Biochemist: The target is the lipoate protein ligase C-terminal domain-containing protein from Mycoplasmopsis cynos, possibly just one domain of it: MLGKNPEFSFFSEKKLDGGILGINANVKENKITQIKFEGDFLTLLGTEYIEKLLINQDFEKANIRKILLMVENLENYFGQISVNEIIDIMFGE

The starting binder is a nanobody, numbered sequentially and not by an antibody scheme: EVQLVESGGGLVQTGDSLRLSCAASGSTSPFTVAAWFRQAPGKQRELVARVFLGGSTSYADFAKVRFTISRDTAKQTVYLQMSSLRPEDTAVYYCAVAVRFKQYWGQGTQVTVSS

Predicted starting complex, target first:
Amino acid sequence: MLGKNPEFSFFSEKKLDGGILGINANVKENKITQIKFEGDFLTLLGTEYIEKLLINQDFEKANIRKILLMVENLENYFGQISVNEIIDIMFGE
Amino acid sequence: EVQLVESGGGLVQTGDSLRLSCAASGSTSPFTVAAWFRQAPGKQRELVARVFLGGSTSYADFAKVRFTISRDTAKQTVYLQMSSLRPEDTAVYYCAVAVRFKQYWGQGTQVTVSS
């Protein structure tokens, strides 16, 4: 069974071609309980909708990638920052 | 606090050129990214072009041939050179920048292209 690292927080930040993206998140029992996107990038709609989509999702690379790829017009939320770049920041390089 | 003021808009004829300027005020670090967006009546705001601190640029498809974004870091000013203007370029043009985890927007300048 699990019992491994049931709760942790992280902040991860990286300079990208599309700007600077930072991610602040809390994970409990392998689910995202809080997430905030910050940084120097231009967003038309803000990132709150995406943050809400990710709450209570399993903190697992394939799951998060799937959710982000389903978002229509992701550029309205993240500008030129890609799904791959977001994933790399969230899960390390 | 950064404030952005756009200028250079106006009424022009098809085929004309215009240069938009976006002057930033407020003492601040160089912008990580600066961009021009536009919003035509009844449409959603859309990217026109952006320029990054390192100088690389990115353009919307409709802008790649006819528009050029540039920046003058010493003057904290962003420019959009528009040529071969068409009626479909009619829109309010907005300047935007991002720096130190915040984004700032100008109030917009109207560009109207008559046939």
């Amino acid at each position: 069974m699990l019992g491994k690292n049931p709760e942790f927080s992280f902040f991860s930040e990286k300079k990208l071609d599309g700007g600077i993206l930072g991610i602040n998140a809390n994970v409990k029992e392998n689910k995202i309980t809080q997430i905030k996107f910050e940084g120097d990038f231009l967003t038309l709609l803000g990132t709150e909708y995406i943050e809400k989509l990710l709450i209570n999702q399993d903190f697992e690379k394939a799951n998060i990638r799937k959710i982000l790829l389903m978002v229509e017009n992701l550029e309205n939320y993240f500008g030129q920052i890609s799904v791959n770049e977001i994933i790399d920041i969230m899960f390390g390089e | 606090e950064v404030q952005l003021v756009e200028s250079g808009g106006g009424l022009v004829q098809t085929g004309d050129s215009l240069r938009l300027s976006c002057a930033a005020s407020g003492s601040t670090s160089p912008f990580t990214v600066a961009a021009w967006f536009r919003q035509a009546p009844g449409k959603q705001r859309e990217l026109v072009a952006r320029v990054f601190l390192g100088g690389s640029t990115s353009y919307a498809d409709f802008a790649k041939v006819r528009f050029t974004i540039s920046r003058d870091t010493a003057k904290q000013t962003v420019y959009l050179q528009m040529s071969s203007l068409r009626p479909e370029d009619t829109a309010v043009y907005y300047c935007a920048v991002a720096v130190r985890f915040k984004q700032y927007w100008g109030q917009g300048t109207q560009v109207t292209v008559s046939s």

Where do they meet?

Structural biologist: Structures and outcomes here are all computed, so better and poorer refer to predictions, not measured affinities. The nanobody's CDR3 lies along target strand residues E38, G39 and D40 and the following loop, F41 to L44, whose leucines also meet the framework. CDR1 touches target G19, I20, D40 and L42, while CDR2 reaches D17, G18, G79 and Q80. Each trial mutates the best design so far, the parent.

Biochemist: What does F101V do in the nanobody's CDR3?

Structural biologist: F101 rests against target E13, E38 and G39, and its backbone hydrogen-bonds to D40. With valine, computed binding goes down sharply, and no reliable pose emerges. Glycine leaves a flat spot on the target strand, which a ring probably covers better than a short, branched side chain.

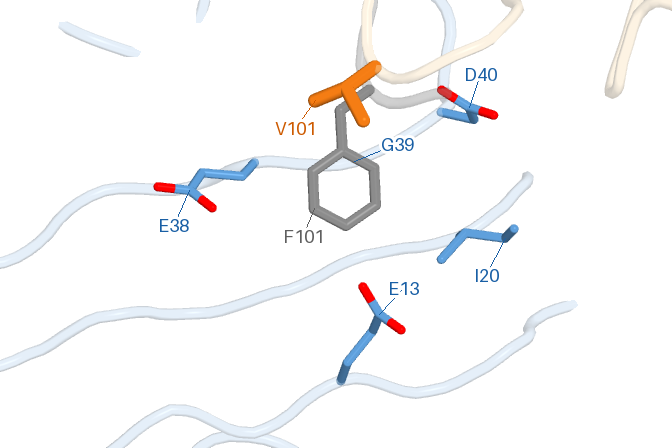
F101V near target E13, E38, G39 and D40, with the old side chain gray, the new one orange and target residues blue, as in all close-ups. Throughout, dashed lines are the polar contacts of just the one model drawn; the description keeps to bonds found in a majority of the models.

Biochemist: And R100G, next door?

Structural biologist: R100 hydrogen-bonds to target D40 through its backbone. The variant comes out far behind in the prediction, without a dependable pose. Glycine could make the same bond, but its flexibility may unsettle the loop.

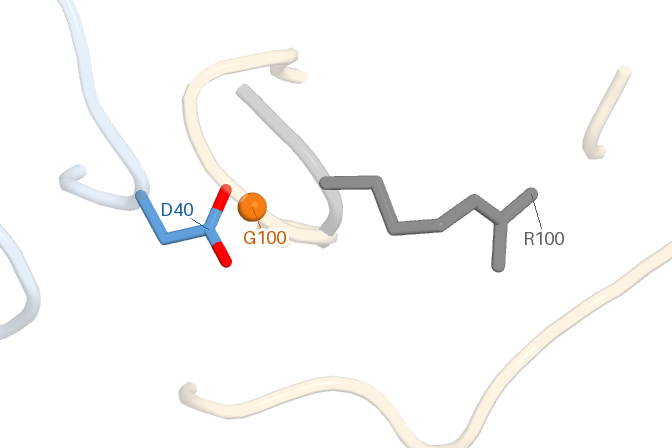
R100G beside target D40, overlaid on the parent's pose.

Biochemist: How about S58N in CDR2?

Structural biologist: S58 makes a hydrogen bond to target Q80. The mutant is a better predicted binder and becomes the parent. N58 now packs against Q80, so the larger polar side chain may fit more closely against that glutamine.

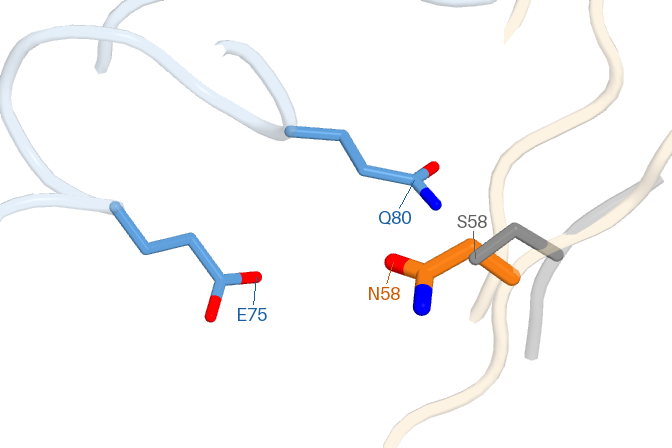
S58N with target E75 and Q80.

Biochemist: What happens with A98M/F101V?

Structural biologist: A98, in CDR3, nestles against target D40, F41 and L42, and in this parent F101 also reaches I20. Computed binding drops steeply, leaving no trustworthy pose. F101V was already damaging alone, so methionine's own effect is unknown.

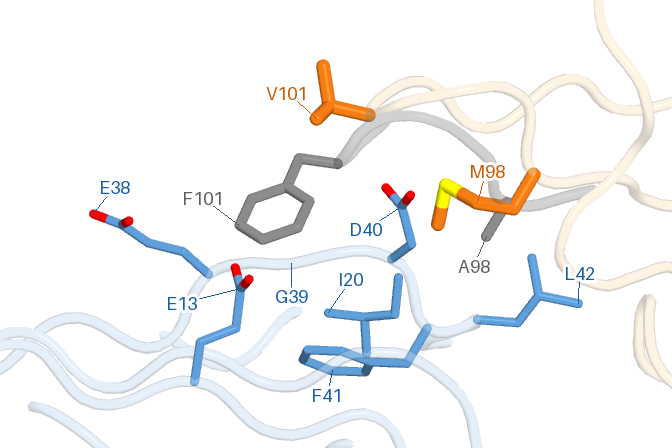
A98M/F101V with target E13, I20 and E38 through L42.

Biochemist: And V33I/A98I/K102V?

Structural biologist: V33 in CDR1 and A98 both touch target L42, while K102 only grazes G39 and D40. This is a much poorer predicted binder, with no convincing placement. Isoleucine may crowd position 98, but the three mutations can't be separated.

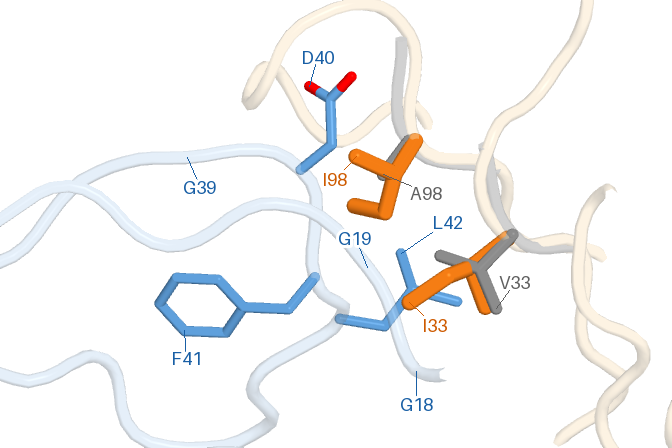
V33I and A98I near target D40, F41 and L42, overlaid on the parent's pose.

Biochemist: What about V33P/F52I/F101Y, one mutation in each CDR?

Structural biologist: V33 meets target L42, F52 meets G18 and Q80, and F101 covers the strand around G39. The combination comes out behind in the prediction, though it still docks. P33 keeps L42, I52 trades Q80 for D17, and Y101 adds a hydrogen bond to E13 but leaves I20. The binder's R50, L53 and Q103 gain contacts, while its T32 loses G19 and D40. Perhaps proline reshapes CDR1 and that loss outweighs the gains.

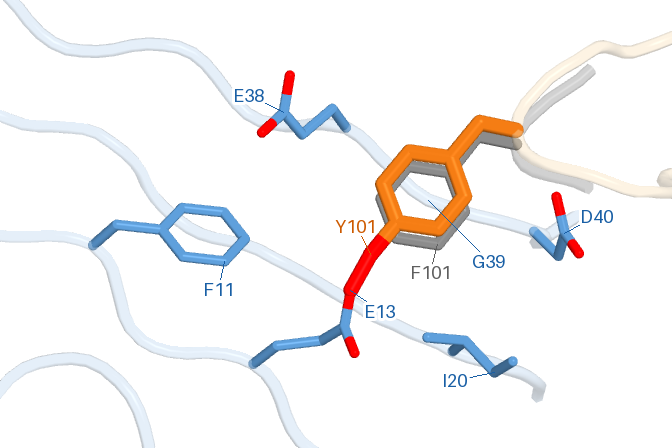
F101Y with target E13, I20, E38, G39 and D40.

Biochemist: How does F52Y/A96L fare?

Structural biologist: F52 lies against target G18 and Q80, and A96, in CDR3, against L42. Computed binding falls a long way, and the pose is uncertain. Both replacements are larger, so either could be short of room.

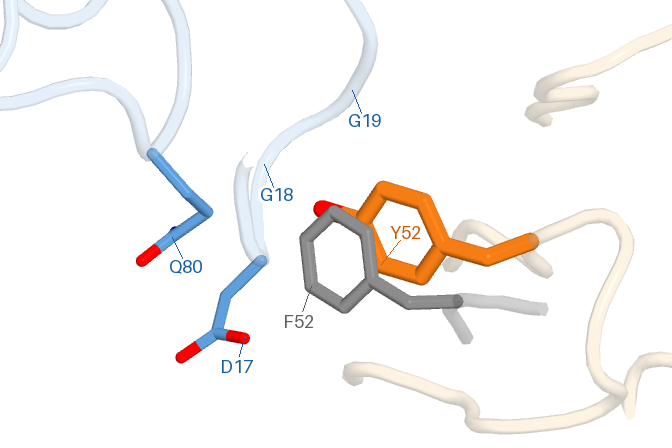
F52Y with target D17, G18, G19 and Q80.

Biochemist: And A98E alone?

Structural biologist: The alanine's methyl group sits against target D40, F41 and L42. Glutamate makes a far poorer predicted binder that has no credible pose. It probably forces a bulky negative group between an aspartate and hydrophobic residues, where neither size nor charge suits.

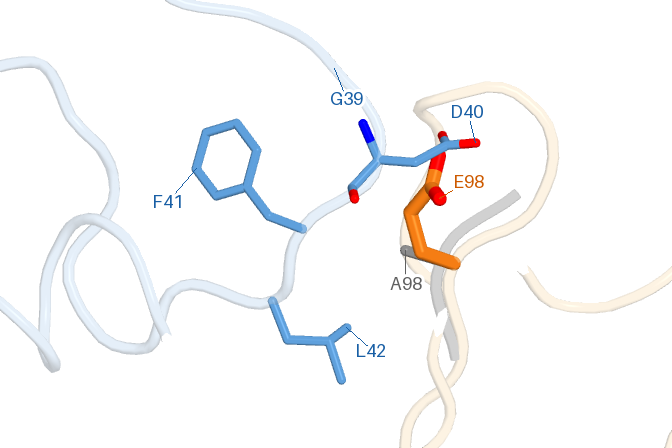
A98E near target D40, F41 and L42, overlaid on the parent's pose.

Biochemist: What of A98D/F101I?

Structural biologist: A98 faces that same patch, and F101 spans target E13, I20, E38 and G39. The pair lands far behind in the prediction, with no reliable docking. It plausibly combines two earlier problems, an acid near D40 and a missing ring.

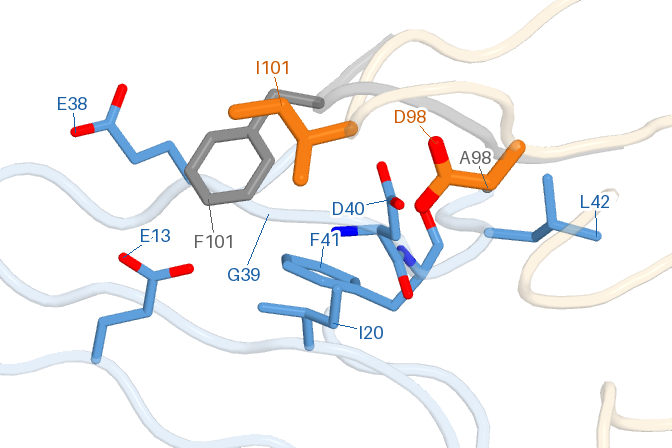
A98D/F101I near target E13, I20 and E38 through L42, overlaid on the parent's pose.

Biochemist: Then A96M/R100Y?

Structural biologist: A96 touches target L42, and R100 offers its backbone to D40. Computed binding goes down heavily, and the model can't place the nanobody with confidence. Both trials that enlarge A96 fare badly, suggesting tight space, though each carries another mutation.

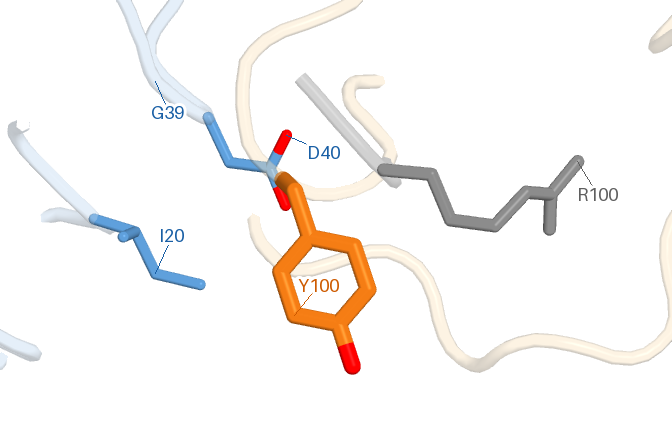
R100Y near target I20, G39 and D40, overlaid on the parent's pose.

Biochemist: What about V99P/K102R/Q103D, all in CDR3?

Structural biologist: In this parent V99 and K102 only brush the target around D40, while Q103 contacts L42 and hydrogen-bonds to the T43 backbone. The result is a much poorer predicted binder with no settled pose. Proline is one suspect, since it removes a backbone NH and constrains the loop beside D40.

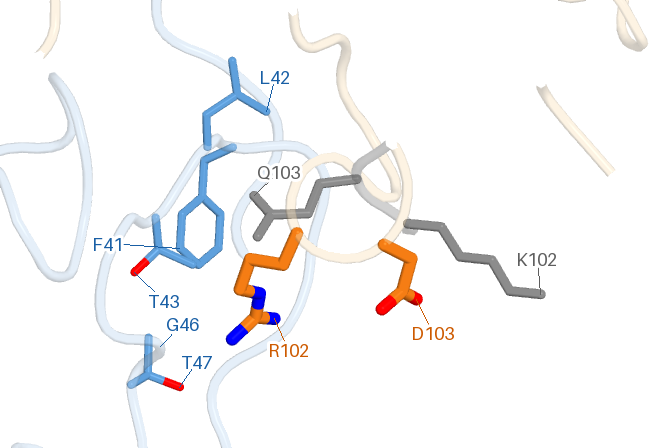
K102R and Q103D near target F41, L42 and T43, overlaid on the parent's pose.

Biochemist: And V33I/G54S/Q103D?

Structural biologist: V33 touches target L42, G54 in CDR2 has no lasting contact, and Q103 holds L42 and T43. This set comes out ahead in the prediction and is carried forward. I33 reaches F41 as well as L42, S54 makes no steady contact, and D103 keeps glutamine's partners. The binder's V99 regains a backbone bond to D40 and R50 picks up Q80, while A98 loses F41. Isoleucine's extra carbon may fill the hydrophobic patch better, but no mutation is isolated.

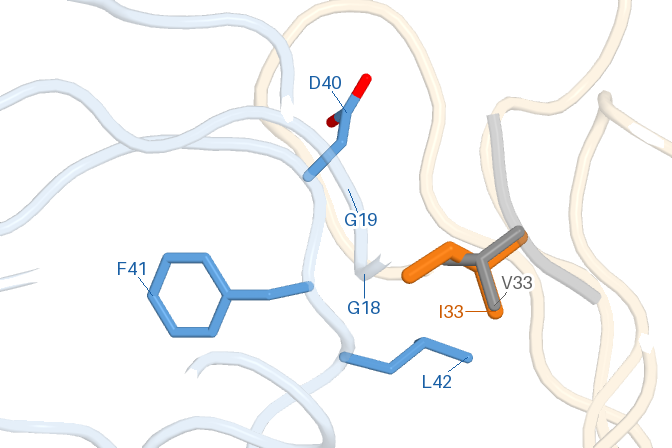
V33I with target D40, F41 and L42.

Biochemist: What does I33Y do there?

Structural biologist: I33 leans on target F41 and L42. Tyrosine sends computed binding down sharply, and no dependable pose remains. Its long, rigid, polar-tipped ring probably overfills a space suited to a compact aliphatic group.

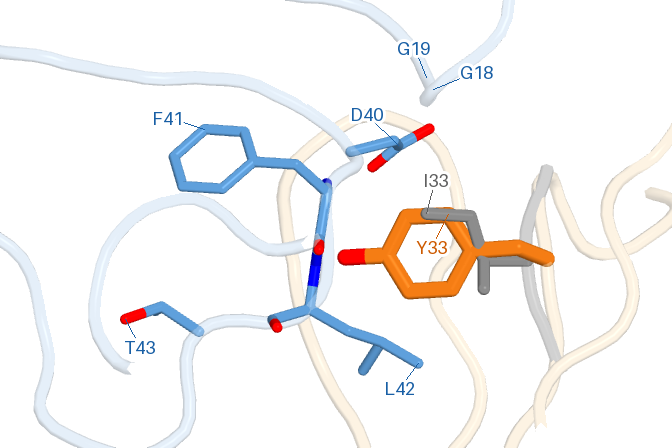
I33Y near target D40, F41 and L42, overlaid on the parent's pose.

Biochemist: How about S29R/I33V/V99P?

Structural biologist: S29 in CDR1 has no regular partner, I33 contacts target F41 and L42, and V99 bonds through its backbone to D40. The variant falls far behind in the prediction and lacks a trustworthy pose. Valine worked at 33 in earlier parents, so suspicion falls more on proline's backbone restrictions or the added arginine.

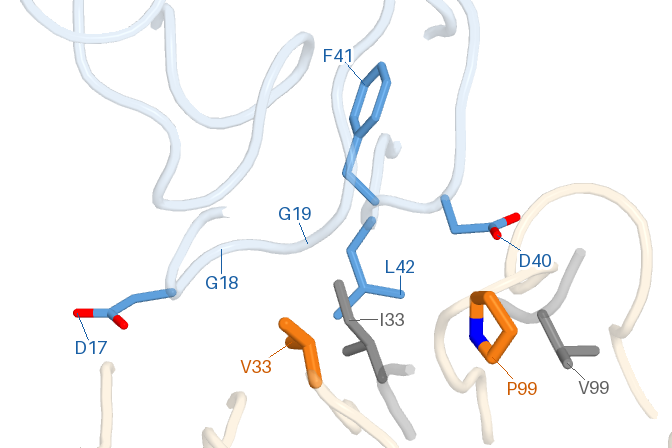
I33V and V99P with target D40, F41 and L42.

Biochemist: And N58G?

Structural biologist: N58 sits against target Q80. Glycine gives a far poorer predicted binder, with no clear placement. Serine and asparagine both engage Q80, so having no side chain likely forfeits that contact and may loosen CDR2.

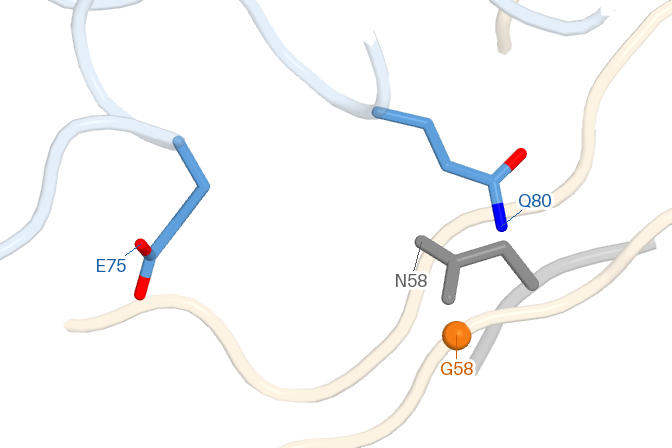
N58G with target E75 and Q80.

Biochemist: What happens with T32H/I33V/D103F?

Structural biologist: T32 touches target G19 and I20 and hydrogen-bonds to D40. I33 meets F41 and L42, and D103 meets L42 and the T43 backbone. Computed binding goes down greatly, without a convincing pose. Rings replace two smaller polar residues, and either might crowd the site or cost a hydrogen bond.

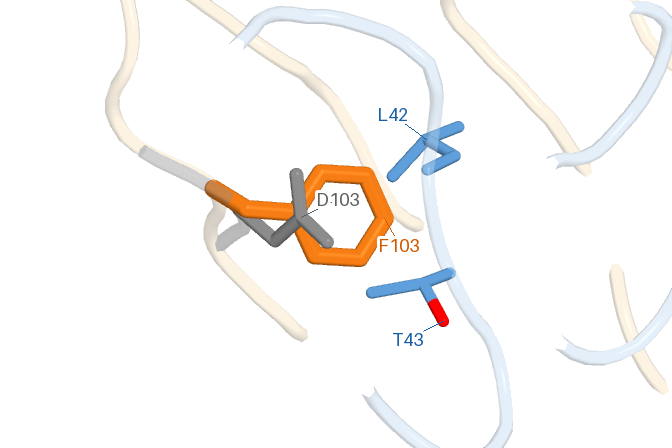
D103F near target L42 and T43, overlaid on the parent's pose.

Biochemist: And S29R/I33V/N58S?

Structural biologist: S29 has no steady contact, I33 covers target F41 and L42, and N58 covers Q80. The prediction puts this far behind, with the pose unresolved. Two mutations restore starting residues, which may undo earlier gains, but the starting design did dock. S29R could contribute, although the contacts don't explain how.

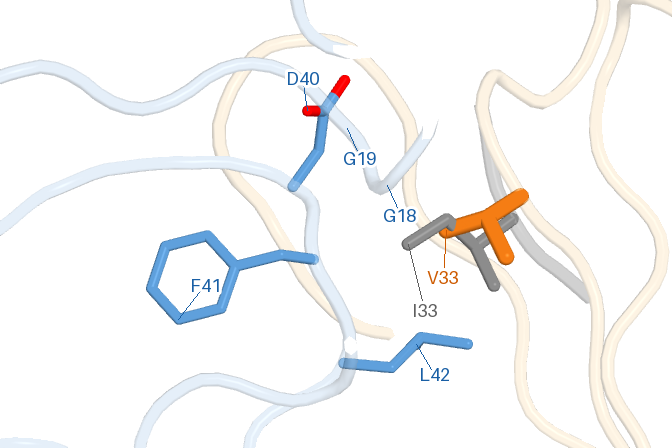
I33V with target G18, G19, D40, F41 and L42.

Biochemist: What about L53D/R100S?

Structural biologist: L53 in CDR2 has no stable target contact, and R100 bonds through its backbone to D40. Computed binding goes up, making this the parent. D53 forms a salt bridge with target K15 and S100 keeps the D40 bond, while the binder's R50 loses G79. The new charge pair is the likeliest gain, though it isn't isolated. Position 100 evidently doesn't need arginine, consistent with glycine's trouble being flexibility.

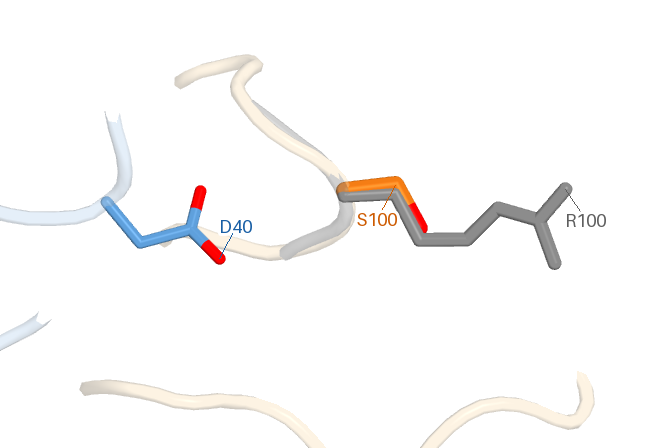
R100S with target D40.

Biochemist: And T32S/D53H?

Structural biologist: T32 contacts target G19, I20 and D40, and D53 pairs with K15. This is a much poorer predicted binder, although it keeps a pose. S32 still hydrogen-bonds to D40 but loses G19 and I20, presumably for want of threonine's methyl group. H53 hardly reaches K15 and has no negative charge to offer it. Either loss could matter.

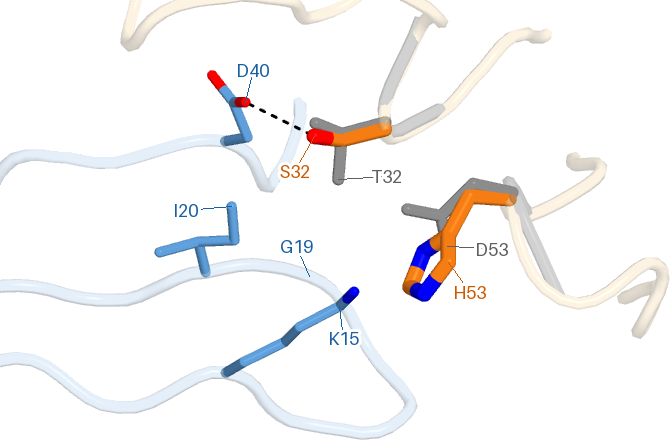
T32S/D53H with target K15, G19, I20 and D40.

Biochemist: Which design is best overall?

Structural biologist: The one carrying V33I/L53D/G54S/N58 in place of the starting CDR1 and CDR2 residues, plus R100S/Q103D in CDR3. It comes out far ahead of the start in the prediction, with a confidently modelled interface in which N58 also hydrogen-bonds to target Q80. Its sequence is: EVQLVESGGGLVQTGDSLRLSCAASGSTSPFTIAAWFRQAPGKQRELVARVFDSGSTNYADFAKVRFTISRDTAKQTVYLQMSSLRPEDTAVYYCAVAVSFKDYWGQGTQVTVSS

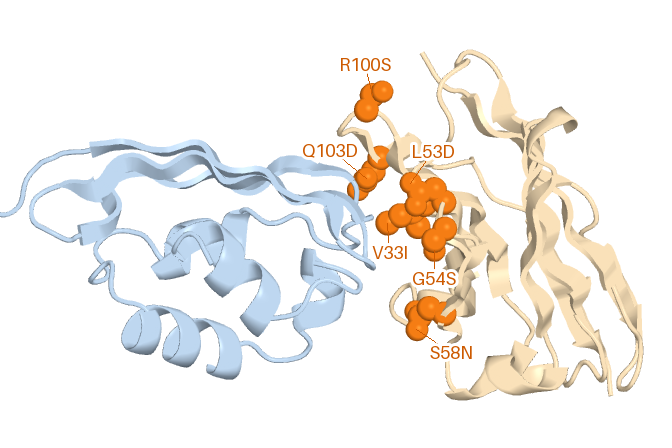
The final complex, with the target pale blue, the binder pale orange and side chains that differ from the start as orange spheres.

Biochemist: So what does this target want from a binder?

Structural biologist: The predictions favor a CDR3 whose backbone at 99 to 101 hydrogen-bonds to target D40, with phenylalanine at 101 lying over G39. Around target F41 and L42 they favor a close hydrophobic fit, with isoleucine at binder position 33 and alanines at 96 and 98. Framework F37, R45 and W105 cover target L44, though none was varied.

At the edges, they favor threonine at 32 for target D40 and I20, F52 against G18 and Q80, aspartate at 53 for K15, asparagine at 58 for Q80, and a polar residue at 103 for the T43 backbone.

The clearest things to avoid are valine at 101, glutamate at 98, tyrosine at 33 and glycine at 58 or 100. Proline at 99, arginine at 29 and bulkier residues at 96 also look unfavorable, but appear only in combination with other mutations.